# Fitting a minibinder to a hydrogenase maturation protease

The site on this hydrogenase maturation protease from Pseudomonadota posed a problem of mixed chemistry. Aliphatic side chains on its helices lay beside acidic residues and loops rich in polar groups. A binder had to cover the nonpolar surface without stranding those groups away from water or a partner.

Target sequence: MRPPLLVLAIGNPSRGDDALGPLLLEQLAAIGTEAAGDVELLTDFQLQIEHALDLEGRRAVLFIDAARPGVVEGVGLTAIQAETRLVPVSHALSAPAVLQVATQLAGCAPPAWQLAVEGECFALAEGLSPLAQQHLEQAFEMLLDWIATQRAAACLTPSVSPAGWPGACVPAQSDRWPIADG

Starting 94-residue minibinder: GLKEMAERIHKSLKRAAKFYEKLAKITENDSKKAMKALVKDIKKQVKWLDDNPGTATEADLDGLQGWARYATAKALTIIQVDKKDKAAEKARNN

This is the structural model for those sequences.
């Protein structure tokens, strides 16, 4: 059975702050995130159309990508939806587009989020800029929180609906389904 | 080096070819024909790498990645047209 949680990080470690995603996954692996068998960590240089296959059987997916200056303020975590208009572009494929492809293939796509981490310099170089290092630390905490939220949702009642992500609906929020007392 | 890059691109293209085959199965009419043409085209790229082991230049590999992005754009267009055609057929049958 495929791990229900997927964290897919995009970036080229040889391109300065484009290493943000891969580094976050390296930190997740170092603390043993995959040991419970419920989270899979994948990385690639860029999103490709066949990444829609990696979404099959997932309960939730988090895409991690570096953002150019001004796209987000530091670190942003947002719920994303499948793109309704697929426009041919000559540049890298977006996460909403991958979700749309998955929807066409399987009739649905898992609930998905994007963690965008602001970088400063993307030239061919090793190492993060000082600003990106600060953002990496912030992003790692948000990433751990997202994983914990998804794990807590699995302990209550598995959701089959994309709209049922517990982070968007506070876990202590009143629901129809039972919540175990702590 | 270039050998490791070529191997990674080769694996990615083969995985993509299998994916385009899956998309062809779920698309209909002209969209299916267009998707099958993409499958044929990507298999030509895979064959090129098979026929040129260890001789691909950086420019050749950059070209294959550029072509892969173009093929992705075409596939996305085909999927959107297929979705629109299915919606129109459903509306007509109501």
């Amino acid at each position: 059975m495929r791990p229900p949680l997927l964290v897919l990080a995009i970036g080229n470690p040889s391109r300065g702050d484009d290493a943000l995603g891969p580094l976050l996954l390296e930190q997740l692996a170092a603390i043993g995130t995959e040991a419970a068998g419920d989270v899979e960590l994948l990385t690639d240089f860029q999103l490709q159309i066949e990444h829609a296959l990696d979404l099959e059987g997932r309960r939730a997916v988090l895409f991690i990508d570096a953002a150019r200056p001004g796209v987000v303020e530091g670190v942003g975590l947002t719920a994303i939806q499948a793109e309704t208009r697929l426009v041919p572009v000559s540049h890298a494929l977006s996460a909403p587009a991958v979700l749309q492809v998955a929807t066409q293939l399987a009739g649905c796509a898992p609930p998905a989020w994007q963690l965008a981490v602001e970088g400063e310099c993307f030239a061919l170089a090793e190492g993060l800029s000082p600003l990106a290092q600060q953002h990496l630390e912030q992003a790692f905490e948000m990433l751990l929180d997202w994983i914990a939220t998804q794990r807590a949702a699995a302990c209550l009642t598995p959701s089959v609906s994309p709209a049922g992500w517990p982070g968007a609906c506070v876990p202590a929020q009143s629901d129809r389904w039972p919540i175990a007392d702590g | 080096g270039l050998k490791e890059m070529a191997e990674r691109i080769h694996k990615s293209l083969k995985r993509a070819a299998k994916f385009y085959e899956k998309l062809a199965k779920i698309t209909e009419n002209d969209s299916k024909k267009a998707m099958k043409a993409l499958v044929k085209d990507i298999k030509k790229q895979v064959k090129w790498l098979d026929d040129n082991p260890g001789t691909a230049t950086e420019a050749d590999l950059d070209g294959l990645q550029g072509w892969a992005r173009y093929a992705t754009a075409k596939a996305l267009t085909i999927i959107q047209v297929d979705k629109k055609d299915k919606a129109a057929e459903k509306a007509r049958n109501n």

All structures and binding outcomes here were computed predictions, and none was measured. Each candidate was compared with its parent, the best design up to that point.

## 1. R69M and I79L

The binder bearing R69M and I79L was predicted to stick to the target better than its parent. On binder helix 3, Arg69 had only grazed the target, whereas Met69 rested against target His91. Leu79 kept isoleucine's contact with target Val101 and made a backbone hydrogen bond with target Gln104. Better nonpolar fit may explain the gain, though neither edit could be credited alone. Both were carried forward.

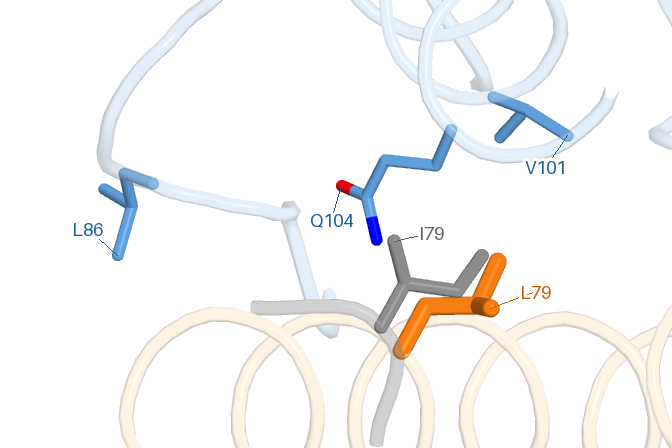
I79L beside target Leu86, Val101 and Gln104, with the old side chain gray, the new one orange and target residues blue. Here and below, any dashes link polar atoms that lie close in one sampled model; the description keeps to bonds found in a majority of the models.

## 2. A75W and T77W

For the binder carrying A75W and T77W, predicted association was strongly disfavored relative to the parent. On helix 3, Ala75 had brushed target Ile49, and Thr77 had made no lasting contact. The candidate could not be placed reliably on the target. One or both bulky indoles may have disrupted the interface or the binder's fold.

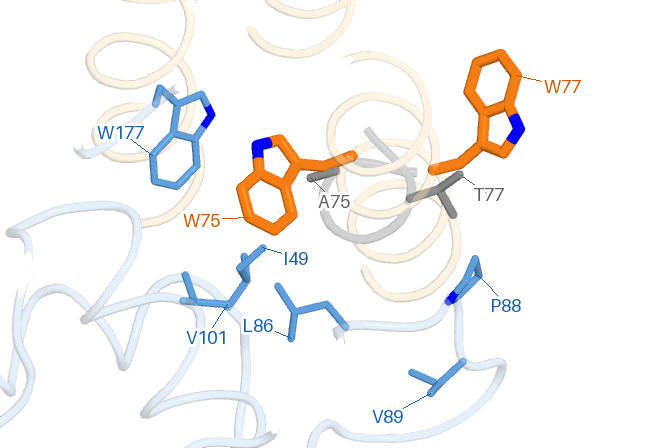
A75W and T77W near target Ile49, Leu86, Pro88 and Val101.

## 3. I26W and L79P

Taking on I26W and L79P brought a large loss of predicted binding. Ile26 on helix 1 had touched target Leu105, while Leu79 had engaged target Val101 and Gln104. No dependable binding arrangement emerged. Proline lacks the amide hydrogen a helix needs, and tryptophan needs room, so either could have been responsible.

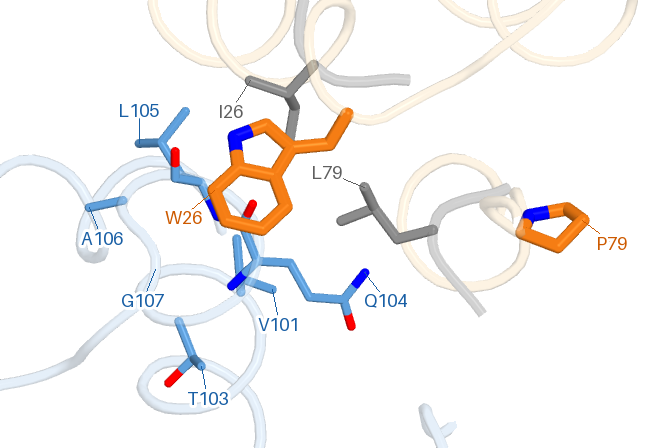
I26W and L79P laid onto the parent's pose, near target Val101, Gln104 and Leu105.

## 4. L23E

With L23E, computed binding came out far weaker than for the parent. Leu23 on helix 1 had only skimmed target Ile49 and Leu105, yet its replacement left the binder's placement uncertain. A carboxylate was probably costly to bury in such nonpolar surroundings.

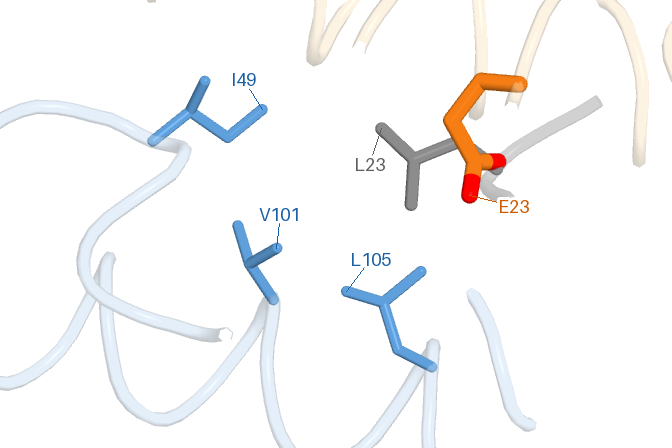
L23E beside target Ile49, Val101 and Leu105.

## 5. R15L

The binder bearing R15L was predicted to hold the target less well than its parent. Arg15 on helix 1 had formed a salt bridge with target Asp54, whereas Leu15 scarcely reached target Glu50. A new contact between binder Ala73 and target Pro88 apparently did not make up for the lost charge pair.

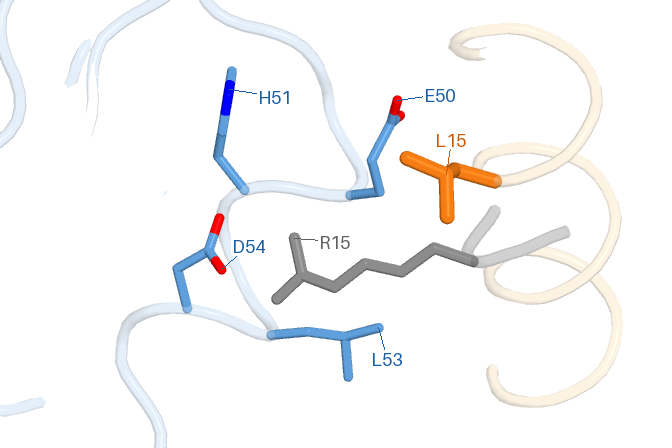
R15L near target Glu50, His51, Leu53 and Asp54.

## 6. S12N

For the binder carrying S12N, modelled association was disfavored relative to the parent. Ser12 on helix 1 had hydrogen-bonded to target Glu50, and the longer asparagine bonded to target Asp44 instead. Despite added packing elsewhere, binder Arg8 lost its salbridge-forming contact with that aspartate, and binder Lys83 its bond to target Thr84. The swap seemed to unsettle a wider polar network.

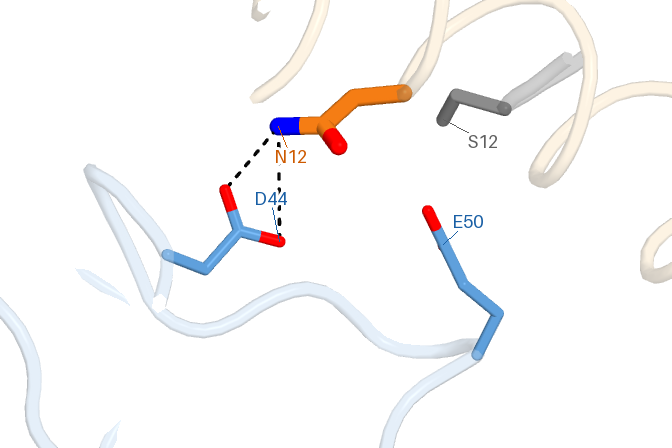
S12N with target Asp44 and Glu50.

## 7. Y20I

The predicted result of Y20I was a loss of binding. Tyr20 on helix 1 had leaned against target Ile49, which the shorter isoleucine apparently could not reach. Binder Leu79 also lost hold of target Val101 and Gln104. Gains elsewhere, including a salt bridge from binder Lys22 to target Glu56, did not compensate.

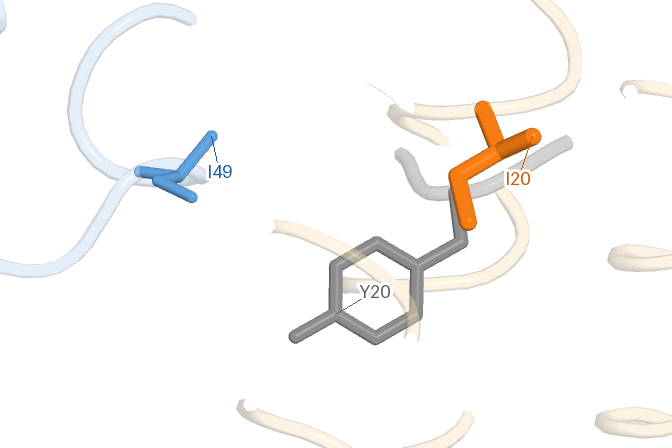
Y20I beside target Ile49.

## 8. K22V

With K22V, predicted binding came out weaker than for the parent. Lys22 on helix 1 had lain against target Leu53, but valine kept no contact. The binder shifted, losing packing with target Ala52, Val101 and Leu105. Lysine's long hydrocarbon stem probably supplied a reach that valine lacked.

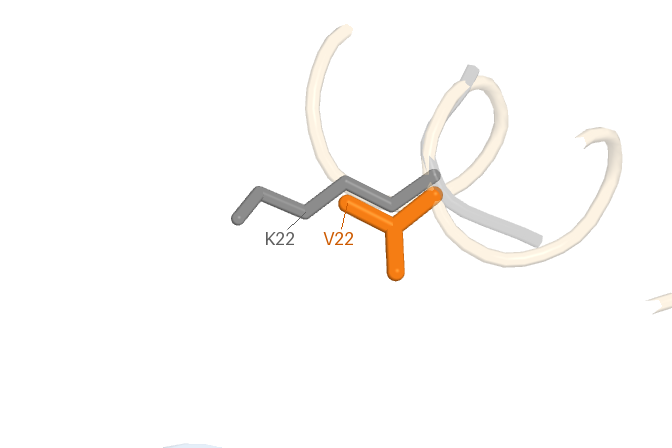
K22V with the parent laid onto the new pose, and no target residue close enough to draw.

## 9. K84D

The binder bearing K84D was predicted to grip the target better than its parent. Lys84 on helix 3 had lacked a steady partner, whereas Asp84 formed a salt bridge with target Arg85. Binder Gln80 also settled against that arginine, and binder Ala73 against target Pro88. Reversing the charge plausibly turned repulsion into attraction, and the edit was carried forward.

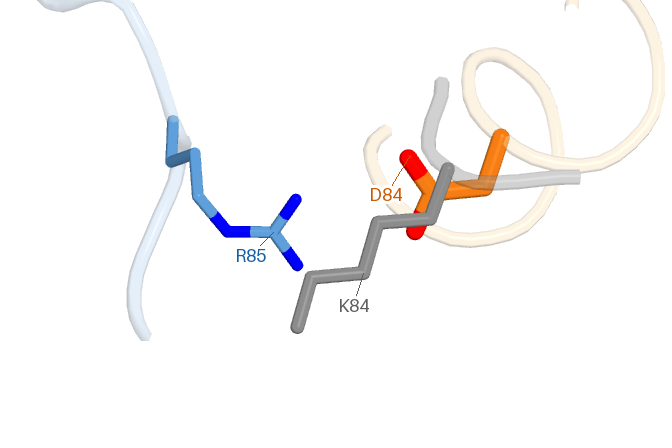
K84D beside target Arg85.

## 10. R8E and T72N

For the binder carrying R8E and T72N, computed association was less favorable than for the parent. Glu8 on helix 1 kept arginine's contact with target Phe45. On helix 3, Thr72 had touched target Leu93, while Asn72 hydrogen-bonded to target Gln48 and the backbone of Leu47 and Ile49. The binder moved, breaking Ser12's bond to target Glu50 and some of binder Phe19's packing. The new bonds may have cost a better overall fit, but the edits' effects could not be separated.

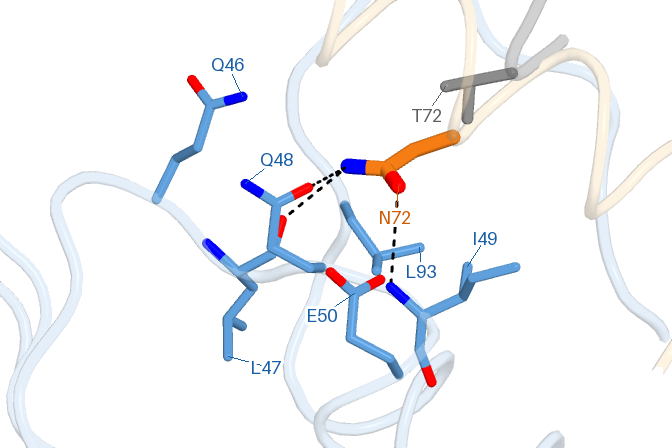
T72N among target Leu47, Gln48, Ile49 and Leu93.

## 11. L79K

Adopting L79K led to a large predicted loss of binding. In this parent, Leu79 on helix 3 nestled against target Leu86 and Val101 and made a backbone hydrogen bond with Gln104. Lys79 merely touched that glutamine, and binder Ile26 and Lys83 lost packing too. The nonpolar patch appeared ill suited to a charge.

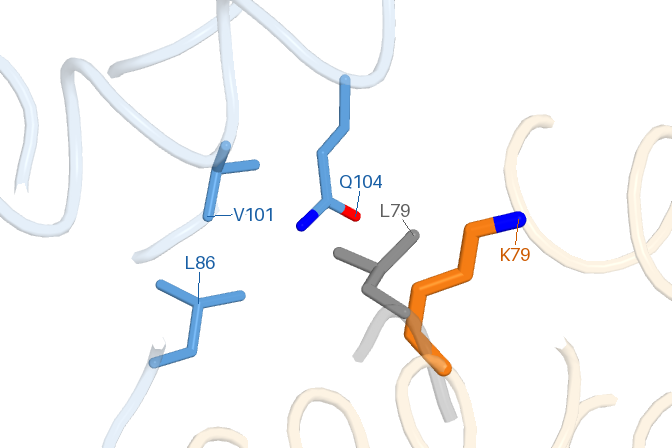
L79K near target Leu86, Val101 and Gln104.

## 12. F19Y

With F19Y, modelled binding came out far weaker than for the parent. Phe19 on helix 1 had sat among target Ile49, Glu50, Ala52, Leu53 and Val101. Tyrosine kept these neighbors, added target Leu105 and hydrogen-bonded to the backbone of Val101, so the contacts did not explain the loss. Crowding, or the cost of stripping water from the hydroxyl, might have contributed.

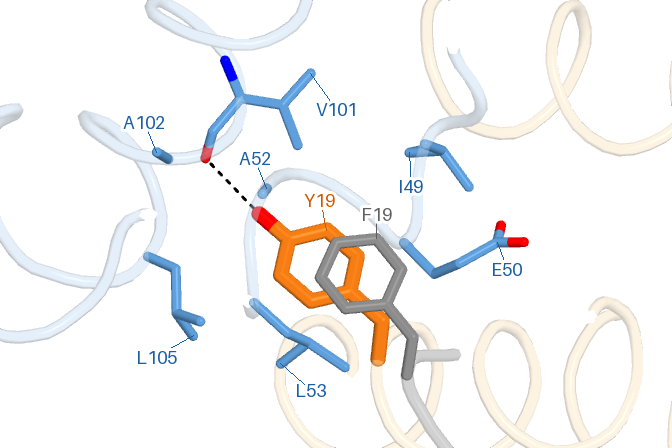
F19Y among target Ile49, Leu53, Val101 and Leu105.

## 13. K83N and D84S

The binder bearing K83N and D84S was predicted to stick far worse than its parent. On helix 3, Lys83 had bonded to the backbone of target Thr84 and touched Gln104, while Asn83 bonded only to that glutamine. Ser84 gave up the salt bridge with target Arg85, and binder Leu79 and Gln80 also lost interactions. Together, the edits probably loosened the hold on this target loop.

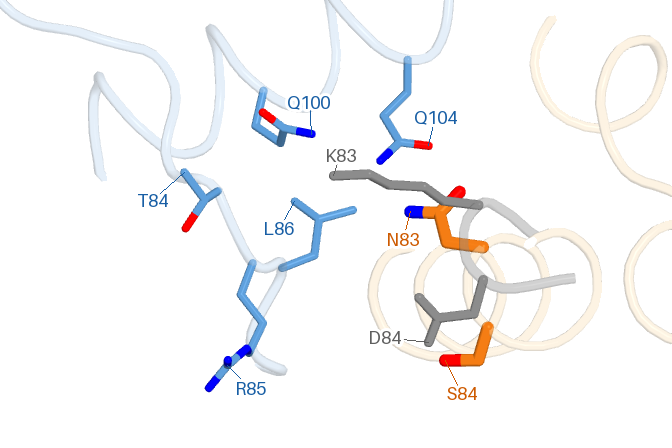
K83N and D84S near target Thr84, Arg85 and Gln104.

## 14. F19L

For the binder carrying F19L, predicted association was strongly favored over the parent. Leu19 on helix 1 retained contact with target Ile49, Glu50, Leu53 and Val101, though not Ala52. Binder Arg15 and Ala16 gained contacts with target Glu50, and binder Lys18 with target Leu53, while binder Ile26 left target Leu105. Read alongside F19Y, this suggested that a smaller nonpolar side chain let the helix seat better. The edit was carried forward.

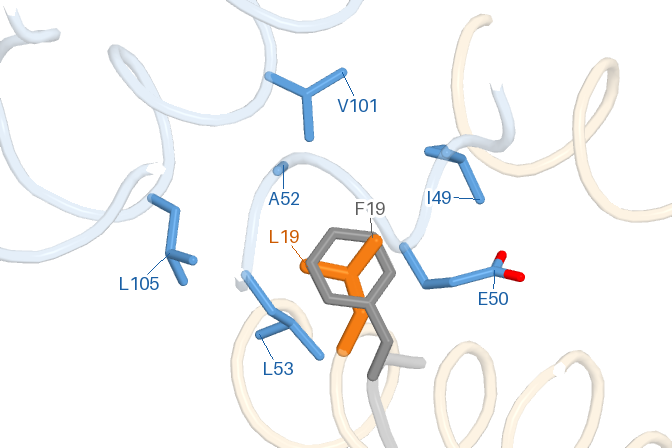
F19L among target Ile49, Glu50, Leu53 and Val101.

## 15. K18I

Taking on K18I made essentially no change in predicted binding. On helix 1, lysine and isoleucine both rested on target Leu53, suggesting that either hydrocarbon surface served. The parent was kept.

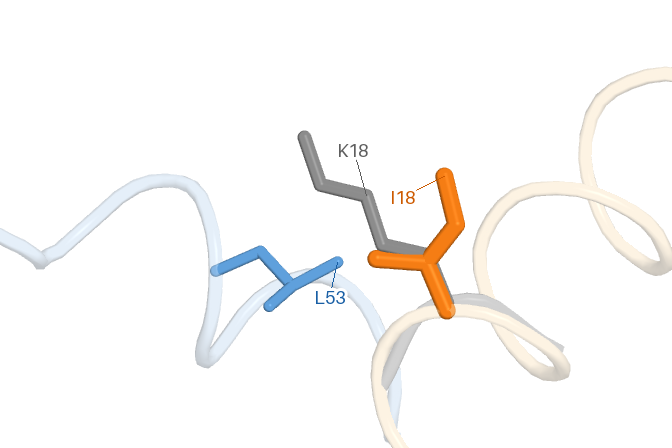
K18I beside target Leu53.

## 16. G66D

With G66D, computed binding came out about equal to the parent's. Neither residue at this helix 3 position engaged the target steadily, which probably explained the tolerance. Binder Leu76 gained contact with target Leu93 to no evident benefit, and the edit was not retained.

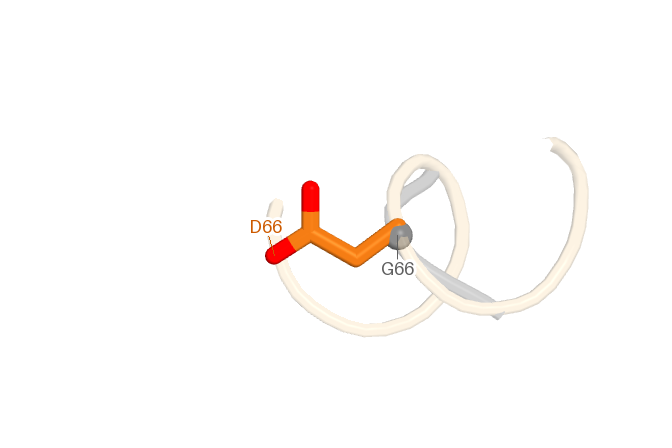
G66D, with no target residue close enough to draw.

## 17. M69Y

The binder bearing M69Y was predicted to stick about as well as its parent. Tyr69 on helix 3 preserved methionine's contact with target Ser90 and added a hydrogen bond to target Gln46. That bond may only have replaced one to water. Met69 stayed.

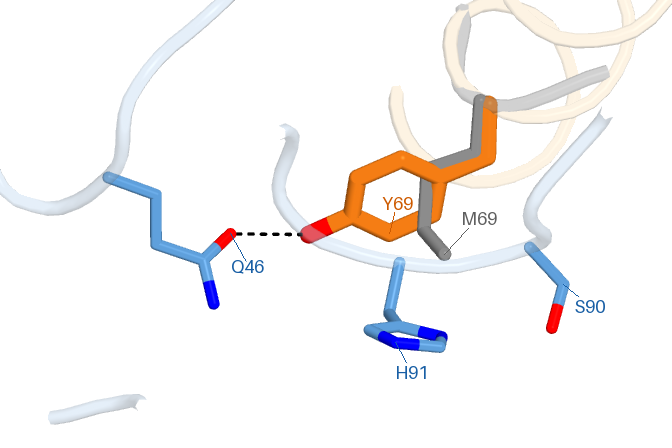
M69Y near target Gln46, Ser90 and His91.

## What the target wanted

The best design combined F19L, R69M, I79L and K84D. It was predicted to bind far better than the start, through a confidently modelled interface.

Final sequence: GLKEMAERIHKSLKRAAKLYEKLAKITENDSKKAMKALVKDIKKQVKWLDDNPGTATEADLDGLQGWAMYATAKALTILQVDKDDKAAEKARNN

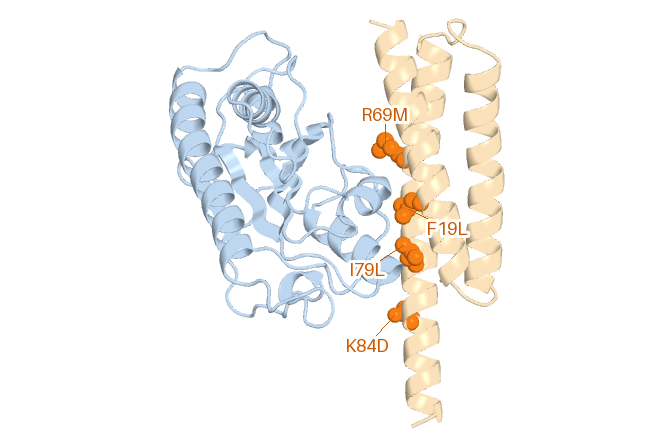
The final complex, with the target pale blue, the binder pale orange and side chains that differ from the start as orange spheres.

The predictions favored a nonpolar center built from binder helices 1 and 3. Binder Leu19, Tyr20, Leu23, Leu76 and Leu79 covered target Ile49, Leu53, Leu86, Val101 and Leu105. Position 19 did best with leucine, while positions 20 and 22 seemed to need long side chains.

Around that center, they favored complementary polar groups: binder Arg15 with target Asp54, binder Lys22 with target Glu56, binder Asp84 with target Arg85, and binder Ser12 with target Glu50. Binder Lys83 reached the backbone of target Thr84, although its contribution was never isolated. The edits K18I, G66D and M69Y were tolerated without gain.

The predictions argued against glutamate at binder position 23, lysine at 79, aromatic bulk at 19 and short branched residues at 20 or 22. On paired edits only, they also warned against proline in helix 3 and tryptophans at 26, 75 or 77.